# Nanobody design review: DNA polymerase III subunit beta

Target, DNA polymerase III subunit beta from Pseudomonadota (possibly one domain): MLHGDKERELEIKAMLRRQLQKAGPMLLGHKVFLFGSRAMGDAGPRSDFDVGVFGGEPLPLRDYFAIEDMLDALPTLYKIDWVDFNRVSPEFREWAMKQIEFLYE

Starting nanobody (numbered sequentially, not by an antibody scheme): EVQLVESGGGLVQAGGSLRLSCAASGSFSSDRTLRWYRQAPGKQRELVASINSYGIPLYVDSVKGRFTISRDNAENTLYLQMNSLKPEDTAVYYCWDYYSDYGRRAYWGQGTQVTVSS

A model of the two together, with the target as the first chain:
């Protein structure tokens, strides 16, 4: 990964962390993390930012979509995926959670 | 610029089925989340279903088990299969594509009318 690509990645992560702090009241009892290629270290410069949320229960759908809108409002051209790990298959969860980077706890 | 065109609406009796389609004039804006919304007369536009880039669908409780959202990236088309239709499903249905750039924009279709008679 080129030096400028790493700086850009760090900038996007900082944006994500700041936005998730604003969403804190909706995230009570949940953790948010980066998964996929960005977390596994095999991302290309244009790879998506895959963001997952997991807690004792699924987010209420109203909160899930409100947070999705907040993430989509970030001033970036990178695609940000938003996934509730309480609503995915056990196989997907097992694969994705092998390597994660926490963004909000 | 992307134009979204919904089709497949119509008049159907309660218990019937309809399949809505949404075609994009270009590509959908990346492989991002796509959504169906609906708006009944005198009510606010409400989310119905979404499908993300991993193909994971989400549904509001009122349609869960009756509606199925799907996408065909090769055909650049979003679908909503609506089964066991009820009069309260009567609304104009809109597809929605999120366009992420600085300034953040969303694309809406013109809508397709679904009318469910009792």
């Amino acid at each position: 990964m080129l030096h400028g690509d790493k700086e850009r990645e760090l900038e996007i992560k900082a944006m994500l962390r700041r936005q998730l702090q604003k969403a804190g009241p909706m995230l009570l009892g949940h953790k948010v993390f980066l998964f996929g290629s960005r977390a596994m270290g095999d991302a290309g410069p244009r790879s998506d930012f895959d963001v997952g949320v997991f807690g004792g229960e699924p987010l209420p759908l109203r909160d899930y979509f409100a947070i999705e809108d907040m993430l989509d409002a970030l001033p970036t051209l990178y695609k940000i995926d938003w996934v509730d790990f309480n609503r995915v298959s056990p196989e997907f969860r097992e694969w994705a959670m092998k390597q994660i980077e926490f963004l909000y706890e | 610029e992307v134009q979204l065109v919904e089709s497949g609406g119509g008049l159907v009796q309660a218990g019937g089925s309809l399949r809505l389609s949404c075609a994009a004039s270009g590509s959908f804006s990346s492989d991002r989340t796509l959504r169906w919304y609906r708006q009944a007369p005198g009510k606010q536009r409400e989310l119905v279903a979404s499908i993300n880039s991993y193909g994971i669908p989400l549904y509001v409780d009122s349609v869960k088990g009756r509606f199925t959202i799907s996408r065909d990236n090769a055909e650049n088309t979003l679908y909503l299969q609506m089964n066991s239709l009820k009069p309260e499903d009567t609304a104009v249905y809109y597809c929605w594509d999120y366009y992420s750039d600085y300034g953040r924009r969303a694309y809406w279709g013109q809508g397709t009318q679904v009318t469910v008679s009792s």

All structures and binding outcomes here were predicted by computation, and none was measured.

## Mutant 1: Y102G

Y102G scored about level with the starting design, which remained the template, the design on which further changes were made. In the binder's CDR3, Tyr102 had rested against target Pro75 and Thr76, whereas glycine only grazed target Leu77. Since a whole ring could go at no clear cost, its packing probably contributed little.

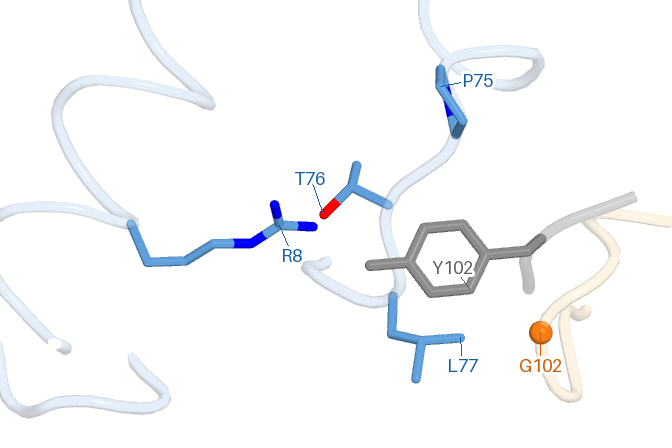
Y102G near target Pro75, Thr76 and Leu77, with the old side chain gray, the new residue orange and the target blue. Here and below, any dashes link polar atoms that lie close in one sampled model; the description keeps to bonds found in a majority of the models.

## Mutant 2: R32A/R104M

With R32A/R104M, the modelled interface deteriorated sharply. Binder Arg32 had lain against target Lys79, while Arg104 had touched target Asp72 and Ala73 and hydrogen-bonded to the Asp72 backbone. Methionine cannot donate such a side-chain bond, a plausible cause, but the mutant could not be placed reliably and the two changes were not separated.

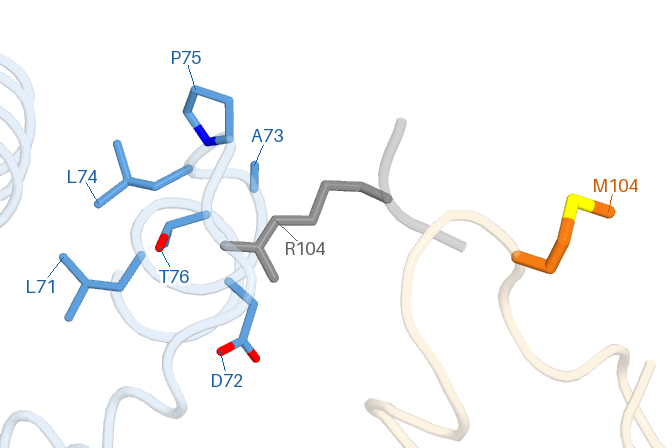
R104M overlaid on the template's pose, beside target Leu71 to Thr76.

## Mutant 3: R32W/R104I

R32W/R104I scored below the template. The same two binder arginines gave way to hydrophobic residues, and again no dependable structure emerged. Isoleucine offers no side-chain donor to the backbone of target Asp72, and removing positive charge near this acidic helix may also have hurt.

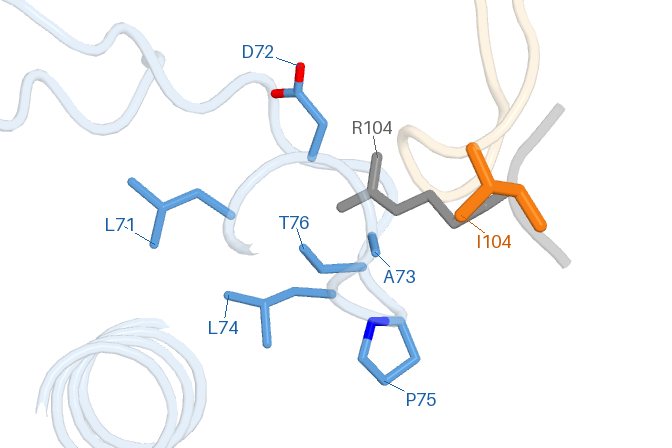
R104I beside target Asp72, Ala73 and their neighbours.

## Mutant 4: S53E/I56F

S53E/I56F fell far below the template. In CDR2, Ser53 had hydrogen-bonded to target Asp81, and Ile56 had only brushed target Val83, Arg87 and Val88. Glutamate may have repelled Asp81, or phenylalanine may have crowded the interface; the mutant's placement was too uncertain to tell.

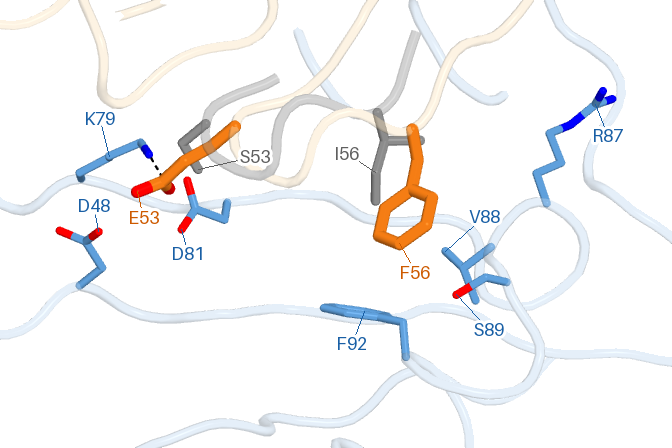
S53E/I56F with target Lys79, Asp81, Arg87, Val88 and Phe92.

## Mutant 5: Y98F/Y102D

Y98F/Y102D left the modelled interface about as good as before and was not kept. Binder Phe98 still lay against target Asp72 but lost the tyrosine's hydrogen bond to its backbone. Asp102 scarcely reached target Leu77, and binder Ile56 settled against target Val88. Neither the hydroxyl at 98 nor the ring at 102 appeared essential.

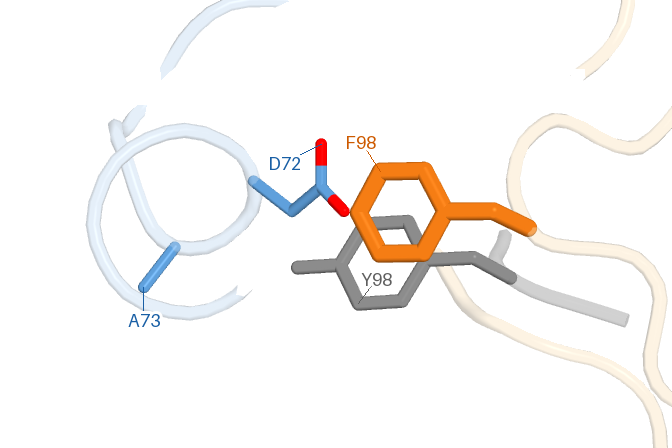
Y98F next to target Asp72 and Ala73.

## Mutant 6: Y54T/R104M

Y54T/R104M scored far below the template. Binder Tyr54 had spread across target Phe35, Asp50, Asp81, Val83 and Phe92, with a hydrogen bond to Asp50. Threonine was probably too small to cover that patch. However, no trustworthy pose was obtained, and R104M had already featured in a large drop, so the blame could not be divided.

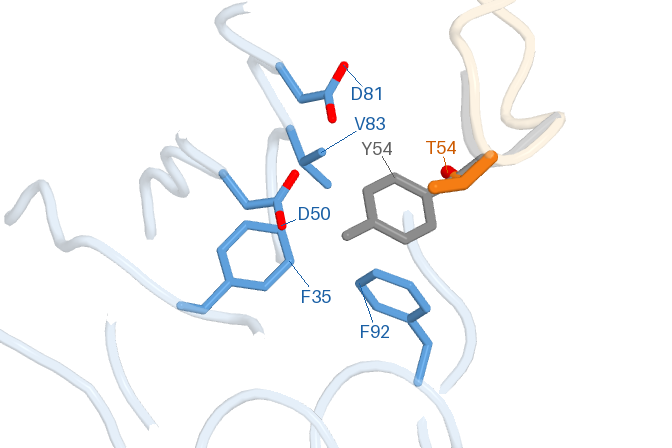
Y54T overlaid on the template's pose, among target Phe35, Asp50, Asp81, Val83 and Phe92.

## Mutant 7: R35H

R35H alone made the modelled interface deteriorate severely. Binder Arg35 had formed salt bridges with Glu68 and Asp69 on a target helix. Histidine is shorter and mostly uncharged at neutral pH, so it probably could not replace them, although its own contacts could not be established.

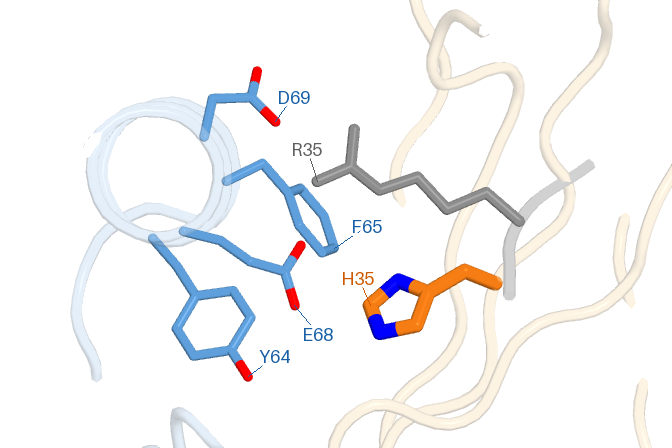
R35H facing target Tyr64, Phe65, Glu68 and Asp69.

## Mutant 8: T33R

T33R scored above the starting design and became the template. Binder Thr33 had hydrogen-bonded to target Glu68; the longer, positive arginine formed salt bridges with both Glu68 and Asp72, a helical turn apart. That charge pairing probably explained the gain.

Nearby, binder Arg35 lost its bridge to target Asp69 but met Phe65, and binder Arg104 left target Ala73 and gained a hydrogen bond to the Tyr78 backbone.

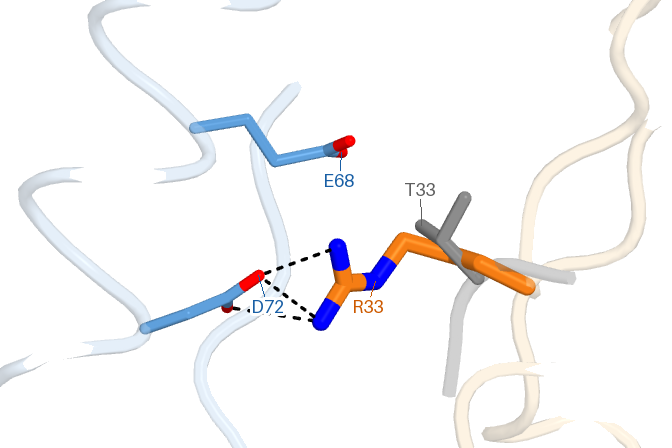
T33R with target Glu68 and Asp72.

## Mutant 9: L58Y

L58Y scored below the new template. Binder Leu58 had sat against target Tyr64, Phe65 and Arg87. Tyrosine kept those partners, reached target Leu61 and hydrogen-bonded to Tyr64, while binder Arg104 added a bond to the backbone of target Leu74. These added contacts did not explain the drop; the larger ring may have fitted less comfortably.

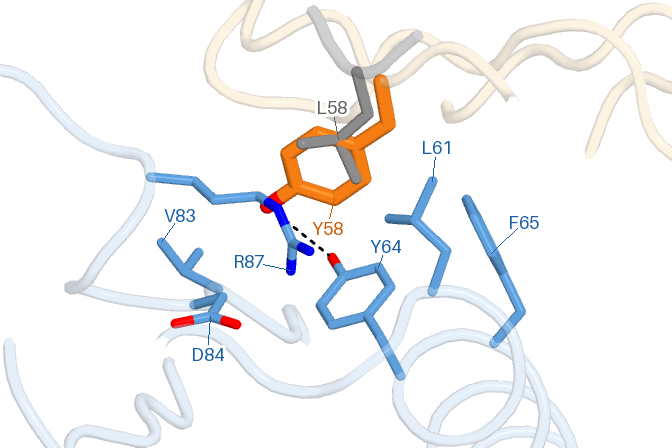
L58Y among target Leu61, Tyr64, Phe65 and Arg87.

## Mutant 10: D31Y/L58I

D31Y/L58I roughly matched the template and was not carried forward. Binder Tyr31 still touched target Lys79, giving up the aspartate's salt bridge but also its unfavorable closeness to target Asp48, effects that may have cancelled. Ile58 kept leucine's partners and added target Leu61, suggesting that a similar aliphatic residue was tolerated. Binder Arg33 gained a bond to the target backbone at Ile80, while Arg104 lost its bond at Tyr78.

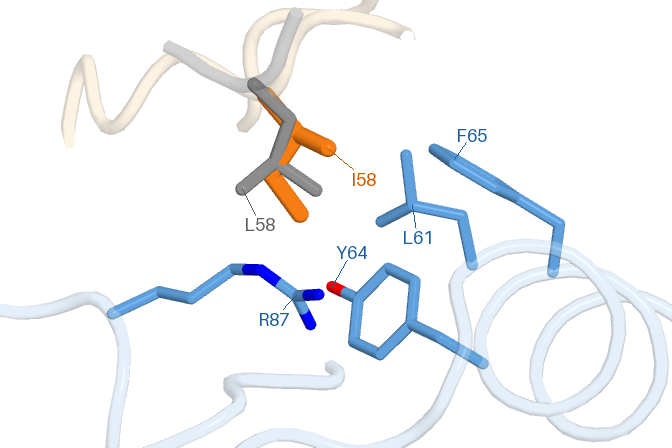
L58I among target Leu61, Tyr64, Phe65 and Arg87.

## Mutant 11: R35N/N52D

The modelled interface deteriorated greatly with R35N/N52D. Binder Arg35 had leaned on target Phe65 and paired with Glu68, whereas Asn52 had only skimmed target Trp82 and Val83. The mutant's pose was unreliable. Losing the long, positive side chain at 35 was a likely cause, as with R35H, though the new acid at 52 may have contributed.

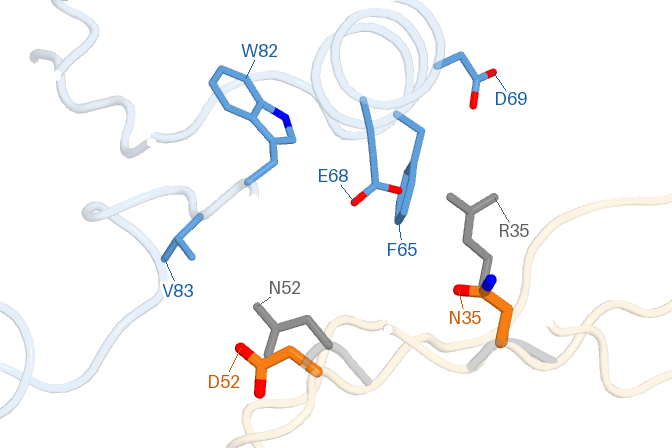
R35N/N52D overlaid on the template's pose, near target Phe65, Glu68, Asp69, Trp82 and Val83.

## Mutant 12: Y54F/Y98F

With Y54F/Y98F the modelled interface improved, and both changes entered the template. Binder Phe54 lost the hydrogen bond to target Asp50 but kept all the ring's packing, including that on Phe35, Val83 and Phe92. Phe98 stayed against target Asp72, and binder Arg35 regained its bridge to target Asp69. A less polar ring at 54 may have suited the partly hydrophobic patch, but neither change was tested alone.

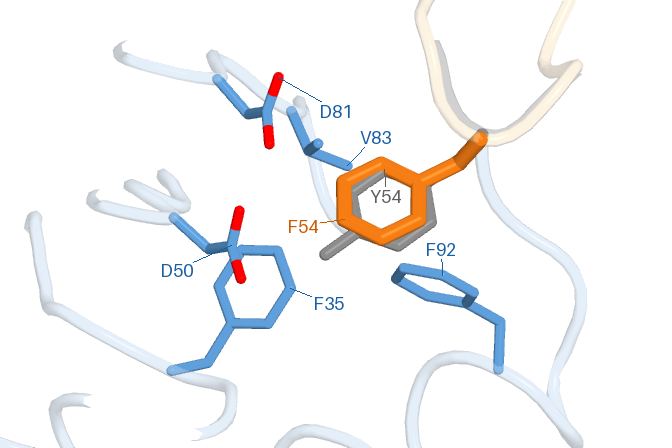
Y54F among target Phe35, Asp50, Asp81, Val83 and Phe92.

## Mutant 13: R32N/R104K

R32N/R104K scored on a par with the template, which was retained. Neither residue at binder position 32 made a lasting target contact. Arg104 had hydrogen-bonded to the target backbone at Leu71, Asp72, Thr76 and Tyr78; lysine bonded at Asp72, Leu74 and Thr76 and lost the arginine's packing. New hydrogen bonds between binder Ser30 and target Lys79 may have compensated.

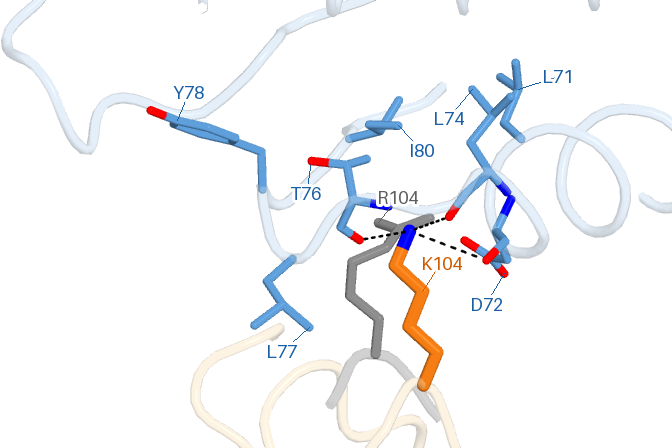
R104K beside target Leu71, Asp72, Leu74, Thr76, Leu77 and Tyr78.

## Mutant 14: F28I/R32N

F28I/R32N scored above the template and replaced it. Neither CDR1 position touched the target consistently, before or after, so the contacts did not explain the gain. An indirect effect on the loop's shape was possible, and neither change could be credited alone.

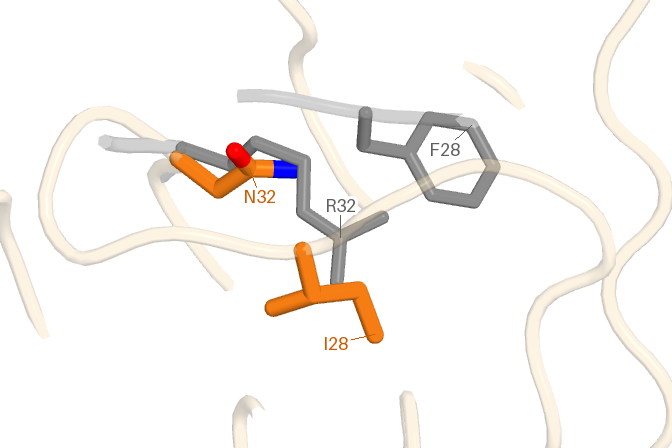
F28I/R32N with the earlier binder overlaid on the new pose and no target residue near enough to draw.

## Mutant 15: R104K

R104K on its own scored below the template. Binder Arg104 had hydrogen-bonded to the backbone of target Leu71, Asp72, Leu74, Thr76 and Tyr78. Lysine lost the bonds to Leu71 and Tyr78, along with packing against Thr76 and Leu77. Because the charge was unchanged, arginine's advantage probably lay in its broad guanidinium group, which can serve several carbonyls at once. The accompanying change in mutant 13 may have masked this cost.

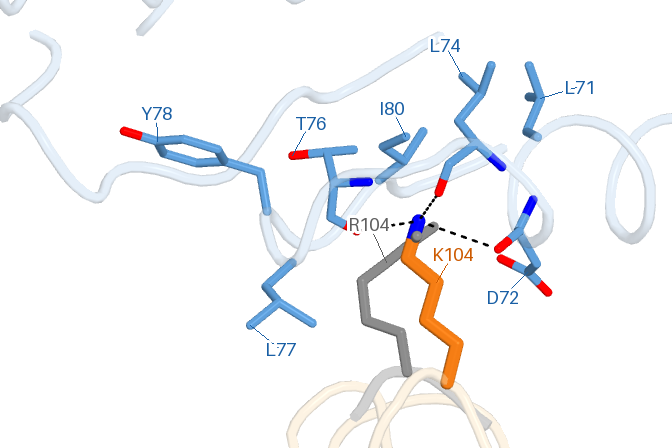
R104K with target Leu71, Asp72, Leu74 and Thr76 to Tyr78.

## Mutant 16: R35K/L58P

The modelled interface deteriorated with R35K/L58P. Binder Lys35 held on to target Phe65 and Glu68 but lost the Asp69 bridge. Pro58 touched target Leu61 and Phe65, giving up Tyr64 and Arg87. Binder Ile56 gained a backbone-to-backbone bond with target Arg87 while Ser53 lost its bond to target Asp81, hinting that proline had shifted CDR2. Either change could have caused the drop.

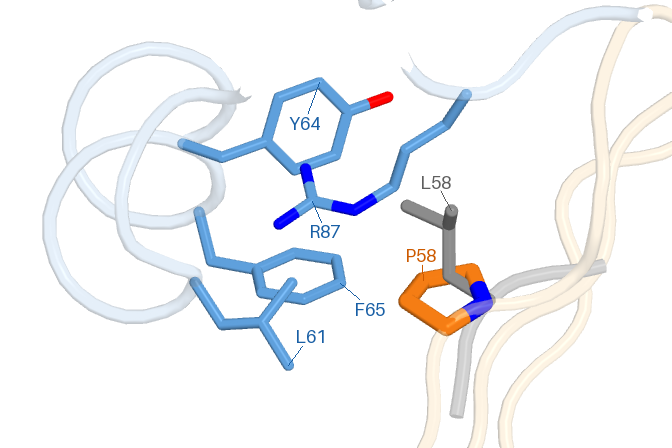
L58P near target Leu61, Tyr64, Phe65 and Arg87.

## Mutant 17: R33T/F54Y

R33T/F54Y, which restored two starting residues, scored below the template. Binder Thr33 hardly reached target Glu68, and the salt bridges to Glu68 and Asp72 disappeared. Tyr54 recovered its hydrogen bond to target Asp50, apparently without making up the loss. The result agreed with the benefit of Arg33 isolated in mutant 8.

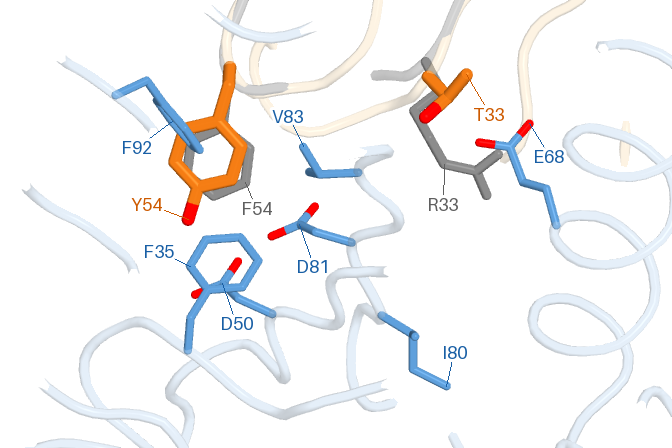
R33T/F54Y with target Phe35, Asp50, Glu68, Asp81, Val83 and Phe92.

## Mutant 18: L58W

L58W scored far below the template. Tryptophan kept contact with target Tyr64, Phe65 and Arg87 and added Leu61, while binder Ile56 met target Val88, so lost contacts were not the explanation. Together with L58Y, the result suggested a site that accommodated large rings poorly, with the larger ring costing more.

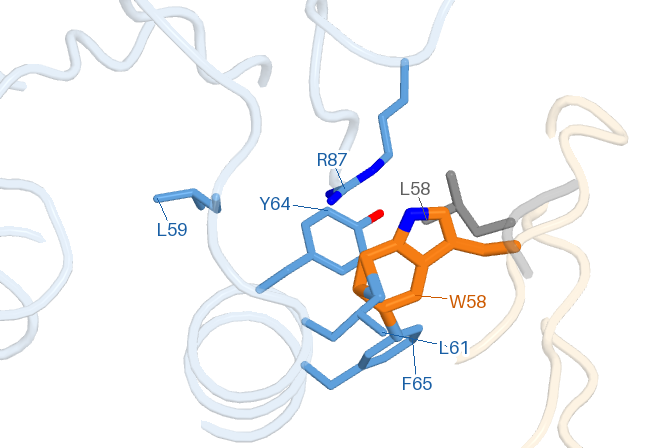
L58W among target Leu59, Leu61, Tyr64, Phe65 and Arg87.

## Mutant 19: R33H/F54R

With R33H/F54R, the modelled interface deteriorated steeply. Binder His33 touched target Glu68 and hydrogen-bonded to Asp72 but formed neither salt bridge. Arg54 gained a bridge to target Asp50 while losing contact with Val83 and Phe92. The new charge pair apparently could not offset the combined loss of bridges and hydrophobic packing.

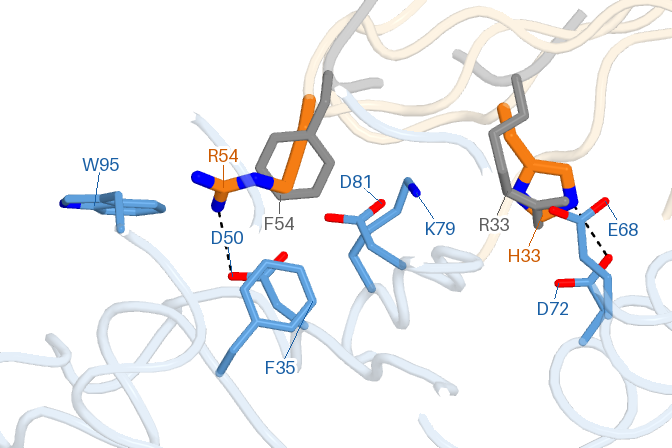
R33H/F54R with target Phe35, Asp50, Glu68, Asp72 and Asp81.

## The final design

Mutant 14 was the best design overall and scored far above the start, with a confidently predicted interface. It carried F28I/R32N/T33R/Y54F/Y98F, accumulated from mutants 8, 12 and 14.

Final sequence: EVQLVESGGGLVQAGGSLRLSCAASGSISSDNRLRWYRQAPGKQRELVASINSFGIPLYVDSVKGRFTISRDNAENTLYLQMNSLKPEDTAVYYCWDFYSDYGRRAYWGQGTQVTVSS

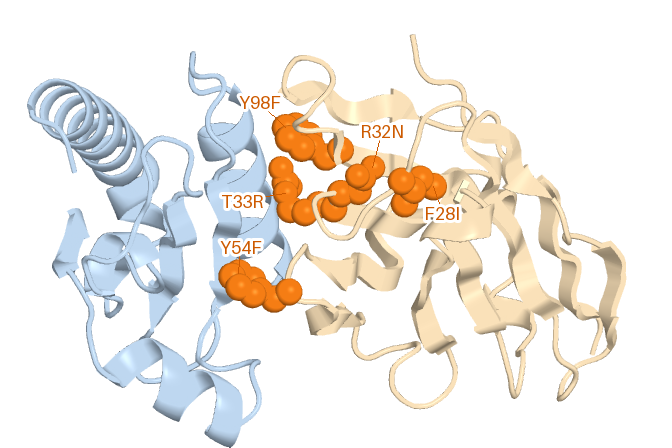
The final complex, with the target pale blue, the binder pale orange and the side chains changed from the start as orange spheres.

## What this target wants from a binder

The predictions favored arginines along the target's acidic helix and the loop after it. Binder Arg33 paired with target Glu68 and Asp72, Arg35 paired with target Glu68 and Asp69, and Arg104 bonded to the target backbone between Leu71 and Tyr78. Each preference was supported by a single change, and at 104 even lysine fell short when tested alone.

Beside these charges, the predictions favored hydrophobic side chains of suitable size: an aromatic ring at binder position 54, phenylalanine in the best design, over target Phe35, Val83 and Phe92, and leucine or perhaps isoleucine at 58 against target Tyr64 and Phe65. The best design also kept the small, polar Ser53 by target Lys79 and Asp81. The evidence for 53 and 54 came only from paired changes.

Binder positions 31 and 102 appeared tolerant, and 98 did not need its hydroxyl. The predictions argued against shortening or neutralizing the three arginines and against large rings at 58. Less certainly, they disfavored a small or charged residue at 54 and new acids at 52 or 53. Additional contacts alone did not reliably signal stronger predicted binding.